The surface covered by the binder was a patch of strands and loops on a cadherin domain-containing protein from Lactobacillaceae, whose sequence here may represent a single domain. Aromatic and aliphatic side chains lay among acidic and small polar ones, and a 74-residue minibinder met them mainly with its second and third helices.

Target sequence: MEINDFLTIDKLGNSFLAVKGYSENKNRDSGELESYSLEISIQDEKSPFYFDLITVKVKNLNPTVAVESLKNSKTTPVKLANLQMGQFNGRIWINCTDVLPVPTSK

Starting binder: MSRRERVERAFRELRAALRALKRRYPDDDFRVFRELRVERRALVARYGLSPAATKELLRGIQPEYERLEAEANQ

The two are predicted to dock like this:
Amino acid sequence: MEINDFLTIDKLGNSFLAVKGYSENKNRDSGELESYSLEISIQDEKSPFYFDLITVKVKNLNPTVAVESLKNSKTTPVKLANLQMGQFNGRIWINCTDVLPVPTSK
Amino acid sequence: MSRRERVERAFRELRAALRALKRRYPDDDFRVFRELRVERRALVARYGLSPAATKELLRGIQPEYERLEAEANQ
């Protein structure tokens, strides 16, 4: 499904699976770390993007779910704080301010 | 072929693809999920699945992935 017709954050749902560890986003000129990116699979079946992948920029250099904790090959359920989505020059951007742990099912 | 039969065939093929991808890329779930999306789209086209049927297909796949993860941790 194309996202550009009904771009709202609610369409992503609230069930996210990090399928890759954090990637670093560095300033091109200085080499300084500016943010992280995280690859997320949408796991909410009510979402039109169910099982699609999105890239989320993490605007936090010290996220609650630690960078080291996501370096293994296993996927990890996460919550995304202040998840926002918009458009700039026809490109979709998605960002959040923190990556939070999901309580285990009990 | 009925709608039920199309979904069932698509499910068996997508499940097989998931298992093969997990075996091929045991340490790269990003690639597993990316390649699985390609297979899903091909199967949706091949079997003419509606959006509702596609959601049903994916609902069946989610526990299969969870089971494969559980087995890998044993």
């Amino acid at each position: 499904m194309e996202i550009n017709d009904f771009l709202t954050i609610d369409k992503l749902g609230n069930s996210f699976l990090a399928v890759k560890g954090y990637s670093e986003n560095k300033n091109r000129d200085s080499g300084e770390l500016e943010s992280y990116s995280l690859e997320i699979s949408i796991q909410d079946e009510k979402s039109p993007f169910y099982f699609d992948l999105i890239t989320v920029k993490v605007k936090n250099l010290n996220p609650t779910v630690a960078v080291e904790s996501l370096k293994n090959s296993k996927t990890t359920p996460v919550k995304l704080a202040n998840l926002q989505m918009g458009q700039f020059n026809g490109r979709i951007w998605i960002n959040c301010t923190d990556v939070l742990p999901v309580p285990t099912s009990k | 072929m009925s709608r039920r039969e199309r979904v069932e065939r698509a499910f068996r093929e997508l499940r097989a693809a998931l298992r093969a991808l997990k075996r091929r890329y045991p340490d790269d779930d990003f690639r597993v999920f990316r390649e699985l999306r390609v297979e899903r789209r091909a199967l949706v086209a091949r079997y003419g699945l509606s959006p509702a049927a596609t959601k049903e297909l994916l609902r069946g796949i989610q526990p299969e992935y969870e089971r494969l993860e559980a087995e890998a941790n044993q």

The target's strands contributed Val19's neighbour Leu17, along with Glu39, Ser41, Phe51, Asp52 and Leu53. Its loops supplied Val19 itself, Lys20, Gln43, Glu45, Tyr50 and the stretch from Asn72 to Thr75.

Nothing was measured in a laboratory: the structures were computed, and each effect was judged from a model's assessment of the interface. In each round, a script made replacements in the incumbent, the best design so far.

## Round 1: Position 40

The first replacement was arginine 40 to threonine, in the binder's second helix, where the arginine formed a salt bridge with the target's Asp52. The variant came out behind in the prediction, with no reliable placement on the target. Short, neutral threonine probably lacked both the reach and the charge to engage the aspartate.

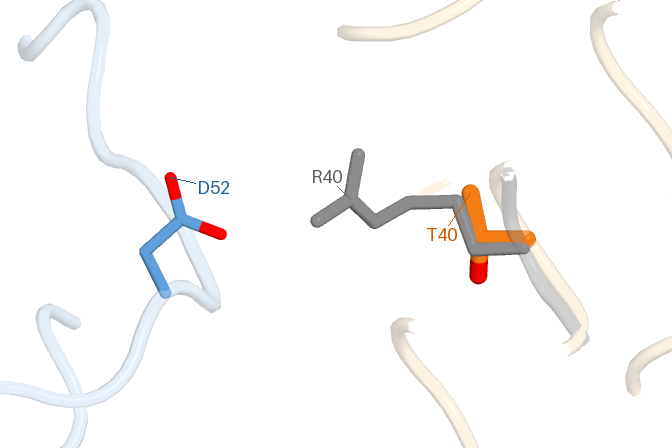
Arginine 40 to threonine near target Asp52, overlaid on the earlier pose, with the old side chain gray, the new one orange and target residues blue. Here and below, any dashes link polar atoms that lie close in one sampled model; some don't hold up in repeat predictions, and the text doesn't count them.

## Round 2: Positions 33 and 58

Phenylalanine 33 to proline was combined with leucine 58 to tryptophan. Phe33, in the second helix, rested against the target's Val19, Ser41, Phe51, Leu53 and Thr75, while Leu58, in the third, met Tyr50 and Phe51. The pair was predicted to destabilize the complex, and its position became uncertain. Proline could have distorted the helix and tryptophan could have crowded its neighbours, but their effects were not separated.

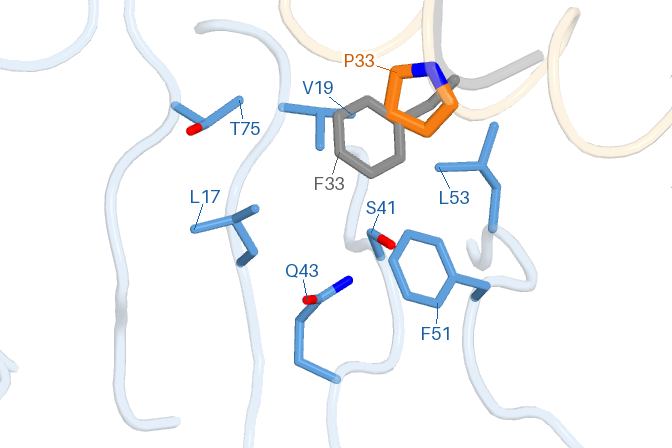
Phenylalanine 33 to proline, overlaid on the earlier pose, with target Val19, Ser41, Phe51 and Leu53.

## Round 3: Positions 29 and 61

Aspartate 29 to glutamate came with isoleucine 61 to lysine. Asp29, early in the second helix, touched the target's Thr75, and Ile61, in the third, lay against Phe51. By the model, this variant was less likely to bind, and no dependable arrangement emerged. Putting a charge in a nonpolar contact may have been costly, though the longer acid at position 29 could also have contributed.

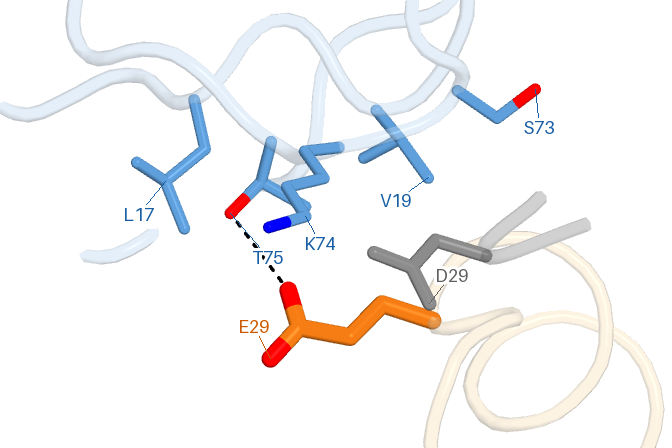
Aspartate 29 to glutamate beside target Ser73, Lys74 and Thr75.

## Round 4: Position 37

Arginine 37 to lysine changed a second-helix residue that only grazed the target's Asp52 and Leu53. The variant fell behind the incumbent in the prediction and could not be placed with confidence. Since the charge was preserved and the original contacts were faint, the contacts offered little explanation.

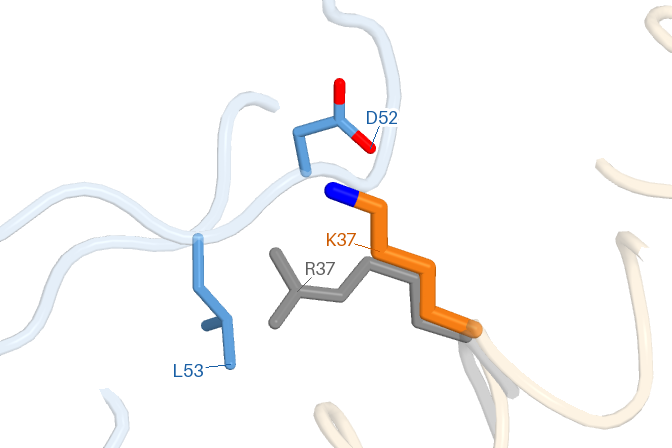
Arginine 37 to lysine near target Asp52 and Leu53.

## Round 5: Position 30

Next came phenylalanine 30 to arginine, in the second helix. The ring nestled among the target's Val19, Lys20, Glu39 and Leu53, and the residue's backbone hydrogen-bonded to that of Val19. The model rated binding less likely and left the orientation unresolved. Although arginine might have paired with Glu39, it presumably covered the valine and leucine less well and brought a like charge near Lys20.

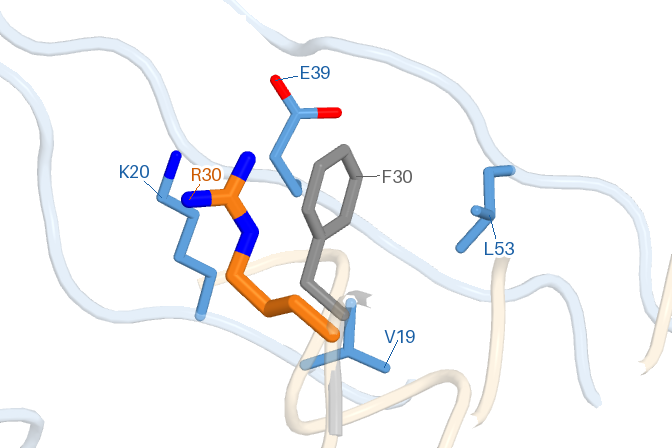
Phenylalanine 30 to arginine, overlaid on the earlier pose, with target Val19, Lys20, Glu39 and Leu53.

## Round 6: Position 40

Arginine 40 to methionine altered the binder's salt-bridge partner for the target's Asp52. A less stable complex was predicted, without a trustworthy structure. Methionine offered more length than threonine but was also neutral, so both results suggested that the charged group mattered.

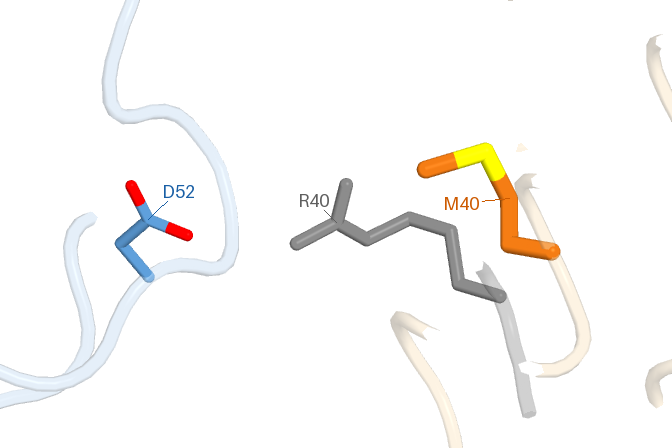
Arginine 40 to methionine near target Asp52.

## Round 7: Position 33

Phenylalanine 33 to glutamine put an amide where the ring had met the target's Val19, Ser41, Phe51, Leu53 and Thr75. This design came out behind in the prediction, its docking uncertain. A flexible polar side chain was probably a poor substitute on such a largely nonpolar surface.

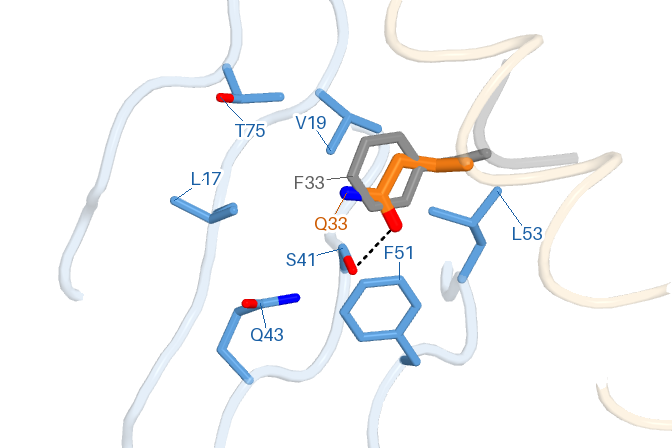
Phenylalanine 33 to glutamine among target Val19, Ser41, Phe51, Leu53 and Thr75.

## Round 8: Position 62

Glutamine 62 to serine shortened a third-helix residue that hydrogen-bonded to the target's Gln43 and Tyr50 and leaned on Tyr50 and Phe51. The variant came out ahead in the prediction and became the incumbent. Ser62 kept only the contact with Phe51, so the gain did not follow from the contacts. Perhaps glutamine's hydrogen bonds had not repaid the cost of holding its flexible side chain in place.

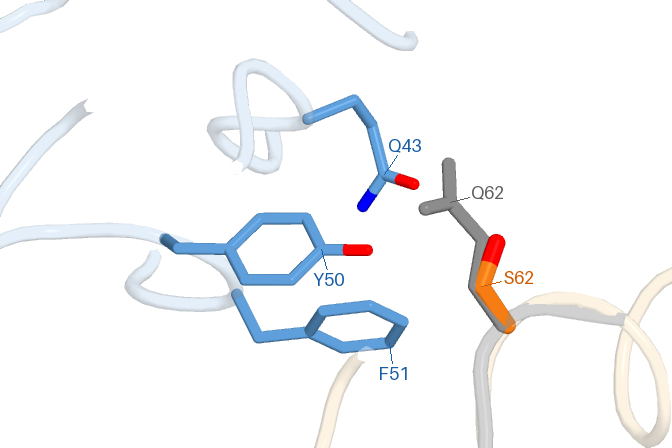
Glutamine 62 to serine with target Gln43, Tyr50 and Phe51.

## Round 9: Position 33

In the Ser62 incumbent, phenylalanine 33 to tyrosine added a hydroxyl to the ring lying against the target's Val19, Ser41, Phe51 and Leu53. The model found this variant far less likely to bind and gave it no secure placement. The hydroxyl may have lacked room or a hydrogen-bond partner. Together with the glutamine result, this suggested a site that disfavored polar groups.

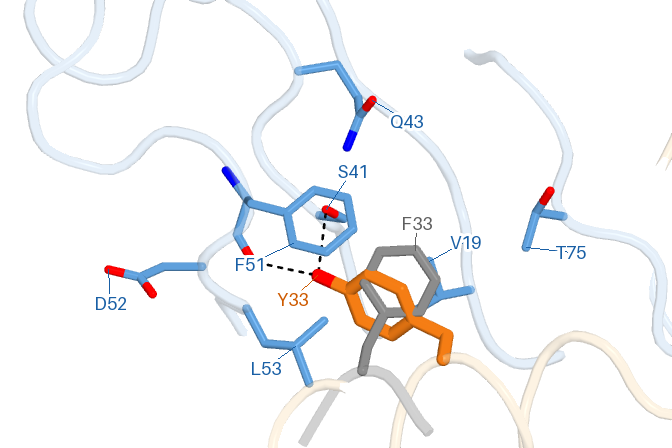
Phenylalanine 33 to tyrosine among target Val19, Ser41, Phe51 and Leu53.

## Round 10: Position 58

Leucine 58 to isoleucine rearranged the third-helix side chain that met the target's Tyr50 and Phe51. It was predicted to destabilize the complex greatly, and the binding geometry became doubtful. Isoleucine matched leucine in size, but its branch next to the backbone probably suited the helix or the two rings less well.

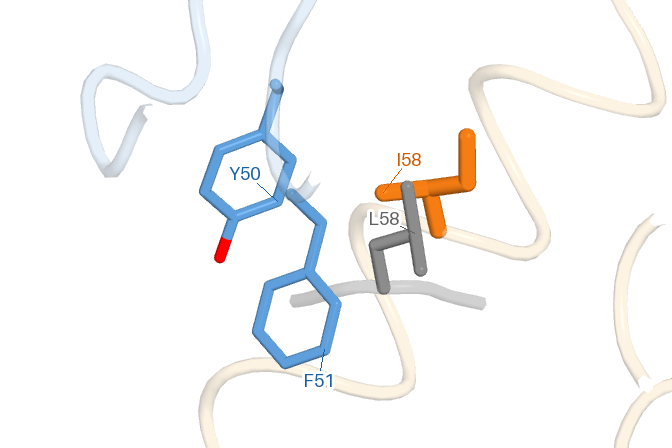
Leucine 58 to isoleucine beside target Tyr50 and Phe51.

## Round 11: Position 58

Leucine 58 to valine placed a smaller side chain opposite the same target rings, Tyr50 and Phe51. The variant landed far behind in the prediction, with no convincing fit. Valine shared isoleucine's early branch and had less reach, which suggested that leucine's shape mattered as well as its nonpolar character.

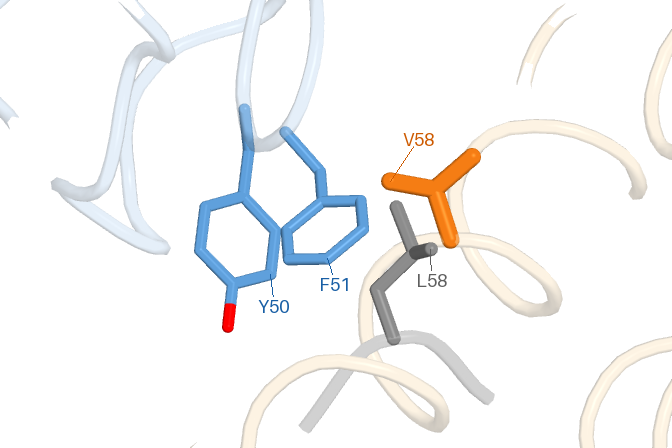
Leucine 58 to valine beside target Tyr50 and Phe51.

## Round 12: Position 37

Arginine 37 to asparagine changed the binder residue that brushed the target's Asp52 and Leu53. By the model, the variant was far more likely to bind, and it took over as incumbent.

Asn37 formed a hydrogen bond to the backbone of the target's Phe51. Elsewhere, the binder's Arg34 settled against Leu53, while its Asp27 lost contact with Ser73. A short amide apparently matched the distance to the strand's backbone in a way that the long chains of arginine and lysine did not.

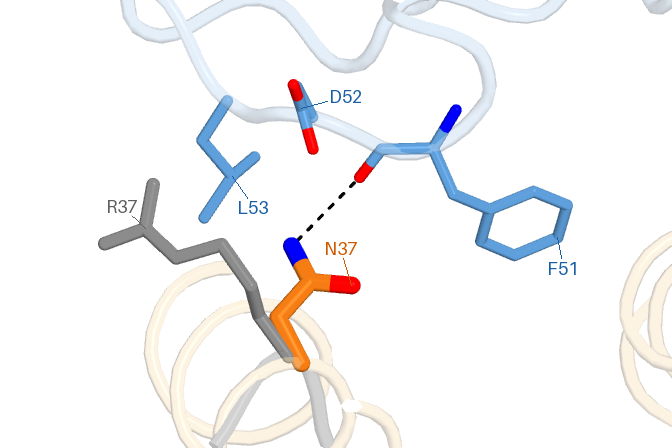
Arginine 37 to asparagine with target Phe51, Asp52 and Leu53.

## Round 13: Position 29

Aspartate 29 to proline was made in the design carrying Asn37 and Ser62, where the aspartate touched the target's Thr75. The prediction put the variant far behind and could not establish how it sat. In this background, the stiffer backbone or the lost acid may have unsettled the approach to the target's loop.

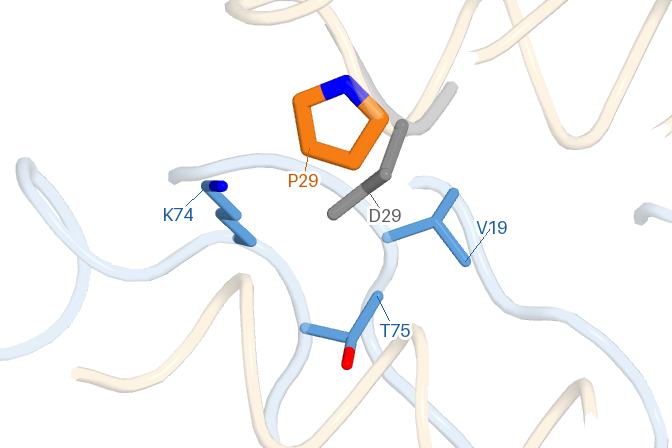
Aspartate 29 to proline, overlaid on the earlier pose, with target Val19, Lys74 and Thr75.

## Round 14: Position 65

Tyrosine 65 to tryptophan enlarged a third-helix ring that both rested on and hydrogen-bonded to the target's Thr75. A large loss of stability was predicted for the complex. Trp65 nevertheless preserved both interactions, while the binder's Asp29 gained contact with Ser73 and its Arg34 left Leu53. The bulkier ring may have nudged the helices, but these small changes did not readily explain so large a drop.

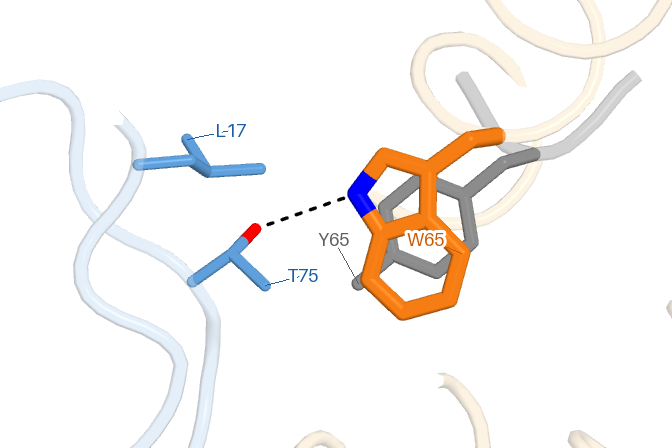
Tyrosine 65 to tryptophan near target Leu17 and Thr75.

## Round 15: Positions 29 and 62

Aspartate 29 to proline was paired with serine 62 to tyrosine. The binder's aspartate had touched the target's Thr75, and its serine had touched Phe51. The combination came out ahead in the prediction, and both replacements passed into the new incumbent.

Pro29 lay along the target's Ser73, Lys74 and Thr75, Tyr62 spread across Leu17, Gln43 and Phe51, and the binder's Asp27 regained Ser73. Proline alone had fared badly, so its effect evidently depended on position 62. The tyrosine's broad packing may have supported an arrangement in which proline fitted. Tyrosine was never tried alone, however, so whether proline added anything remained unknown.

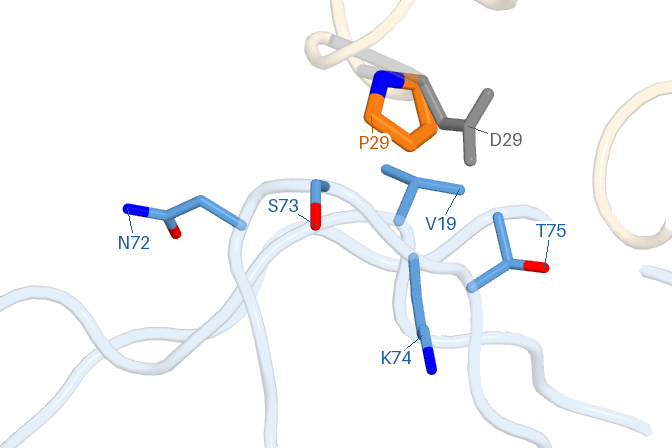
Aspartate 29 to proline beside target Asn72, Ser73, Lys74 and Thr75.

## Round 16: Positions 45 and 69

Alanine 45 to arginine accompanied glutamate 69 to valine. Ala45, in the second helix, had no persistent target contact. Glu69, in the third, by now lay against the target's Thr75 and hydrogen-bonded to its side chain and backbone. The model judged the pair much less likely to bind and reached no firm placement. Losing the hydrogen bonds was a plausible cause, but this round could not apportion the effect.

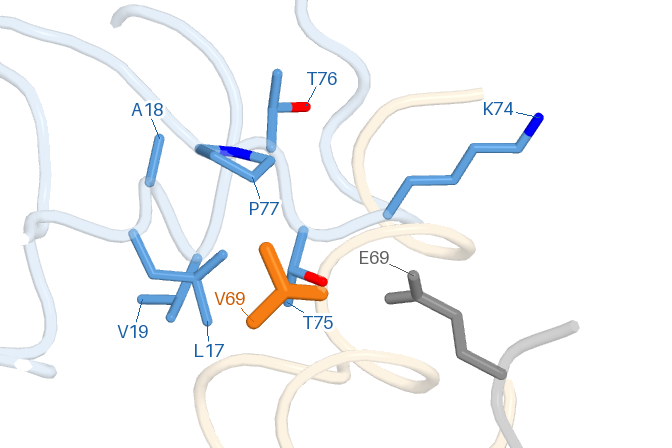
Glutamate 69 to valine, overlaid on the earlier pose, with target Leu17, Lys74 and Thr75.

## Round 17: Position 69

Glutamate 69 to valine was then made alone, at the residue hydrogen-bonded to the target's Thr75. It was predicted to destabilize the complex severely, leaving the binder's location unclear. Valine's short hydrocarbon side chain could accept no hydrogen bonds, which probably cost the third helix its hold on that loop.

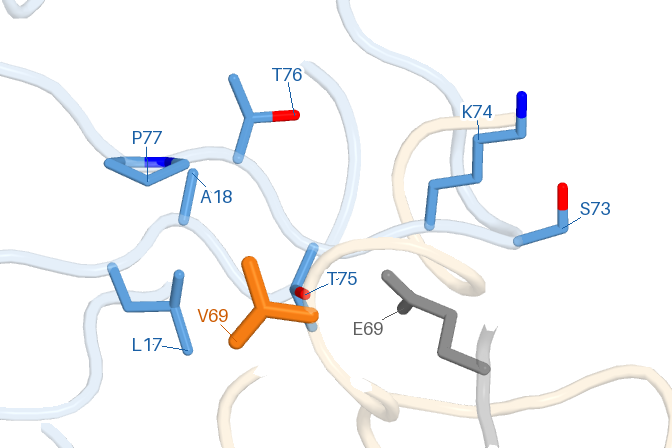
Glutamate 69 to valine, overlaid on the earlier pose, with target Ser73, Lys74 and Thr75.

## Round 18: Position 45

Alanine 45 to arginine was also made alone, at a binder position without lasting contact with the target. The variant came out far behind in the prediction. Arg45 made no sustained contact either, yet the binder shifted on the target. The contacts left this unexplained, although an indirect effect on the helical bundle was possible.

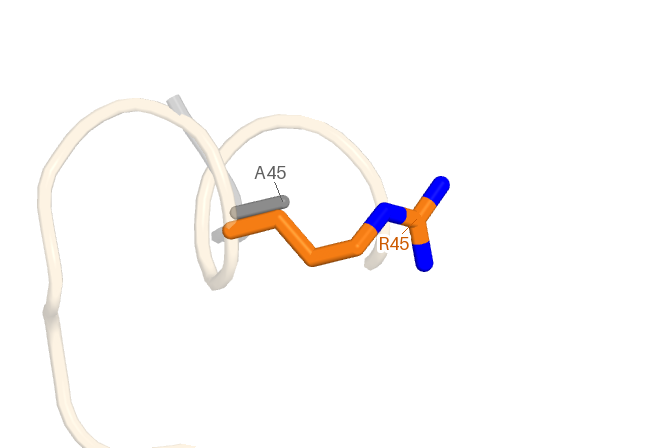
Alanine 45 to arginine, with the earlier binder overlaid on the new pose and no target residue near enough to draw.

## The resulting design

The best design was the incumbent from round 15, carrying aspartate 29 to proline, arginine 37 to asparagine and glutamine 62 to tyrosine, the last by way of serine. It came out far ahead of the start in the prediction, with a confidently modelled interface.

Final binder: MSRRERVERAFRELRAALRALKRRYPDDPFRVFRELNVERRALVARYGLSPAATKELLRGIYPEYERLEAEANQ

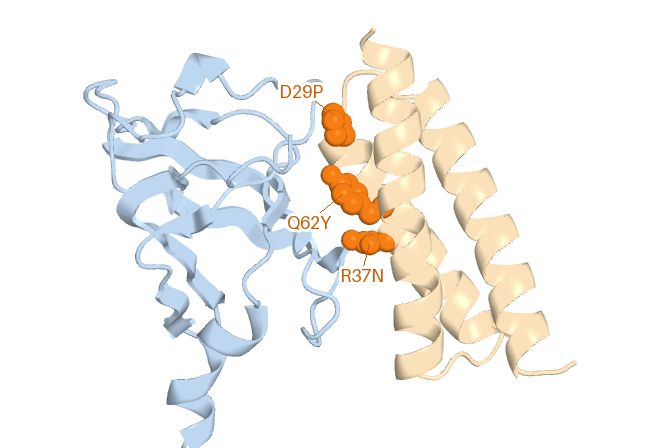
The whole final complex, with the target pale blue, the binder pale orange and side chains that differ from the start as orange spheres.

The predictions favored a closely fitted nonpolar centre. That meant phenylalanine at binder positions 30 and 33 over the target's Val19 and Leu53, and leucine at 58 against Tyr50 and Phe51. Ile61 also covered Phe51, though it was never varied alone. Tyr62 and Pro29 were favored as a pair, and tyrosine was preferred to tryptophan at 65.

Around that centre, the model favored polar groups of the right reach: a short amide at binder position 37 for the backbone of Phe51, a positive charge at 40 for Asp52, and a hydrogen-bond acceptor such as glutamate at 69 for Thr75. The salt bridge from the binder's Arg59 to the target's Glu45 persisted but went untested.

The predictions argued against charged or polar substitutes for the two phenylalanines, early branching at 58, neutral side chains at 40, lysine at 37, valine at 69 and proline at 29 alongside Ser62. They also disfavored arginine at 45, even though that position lay outside the interface.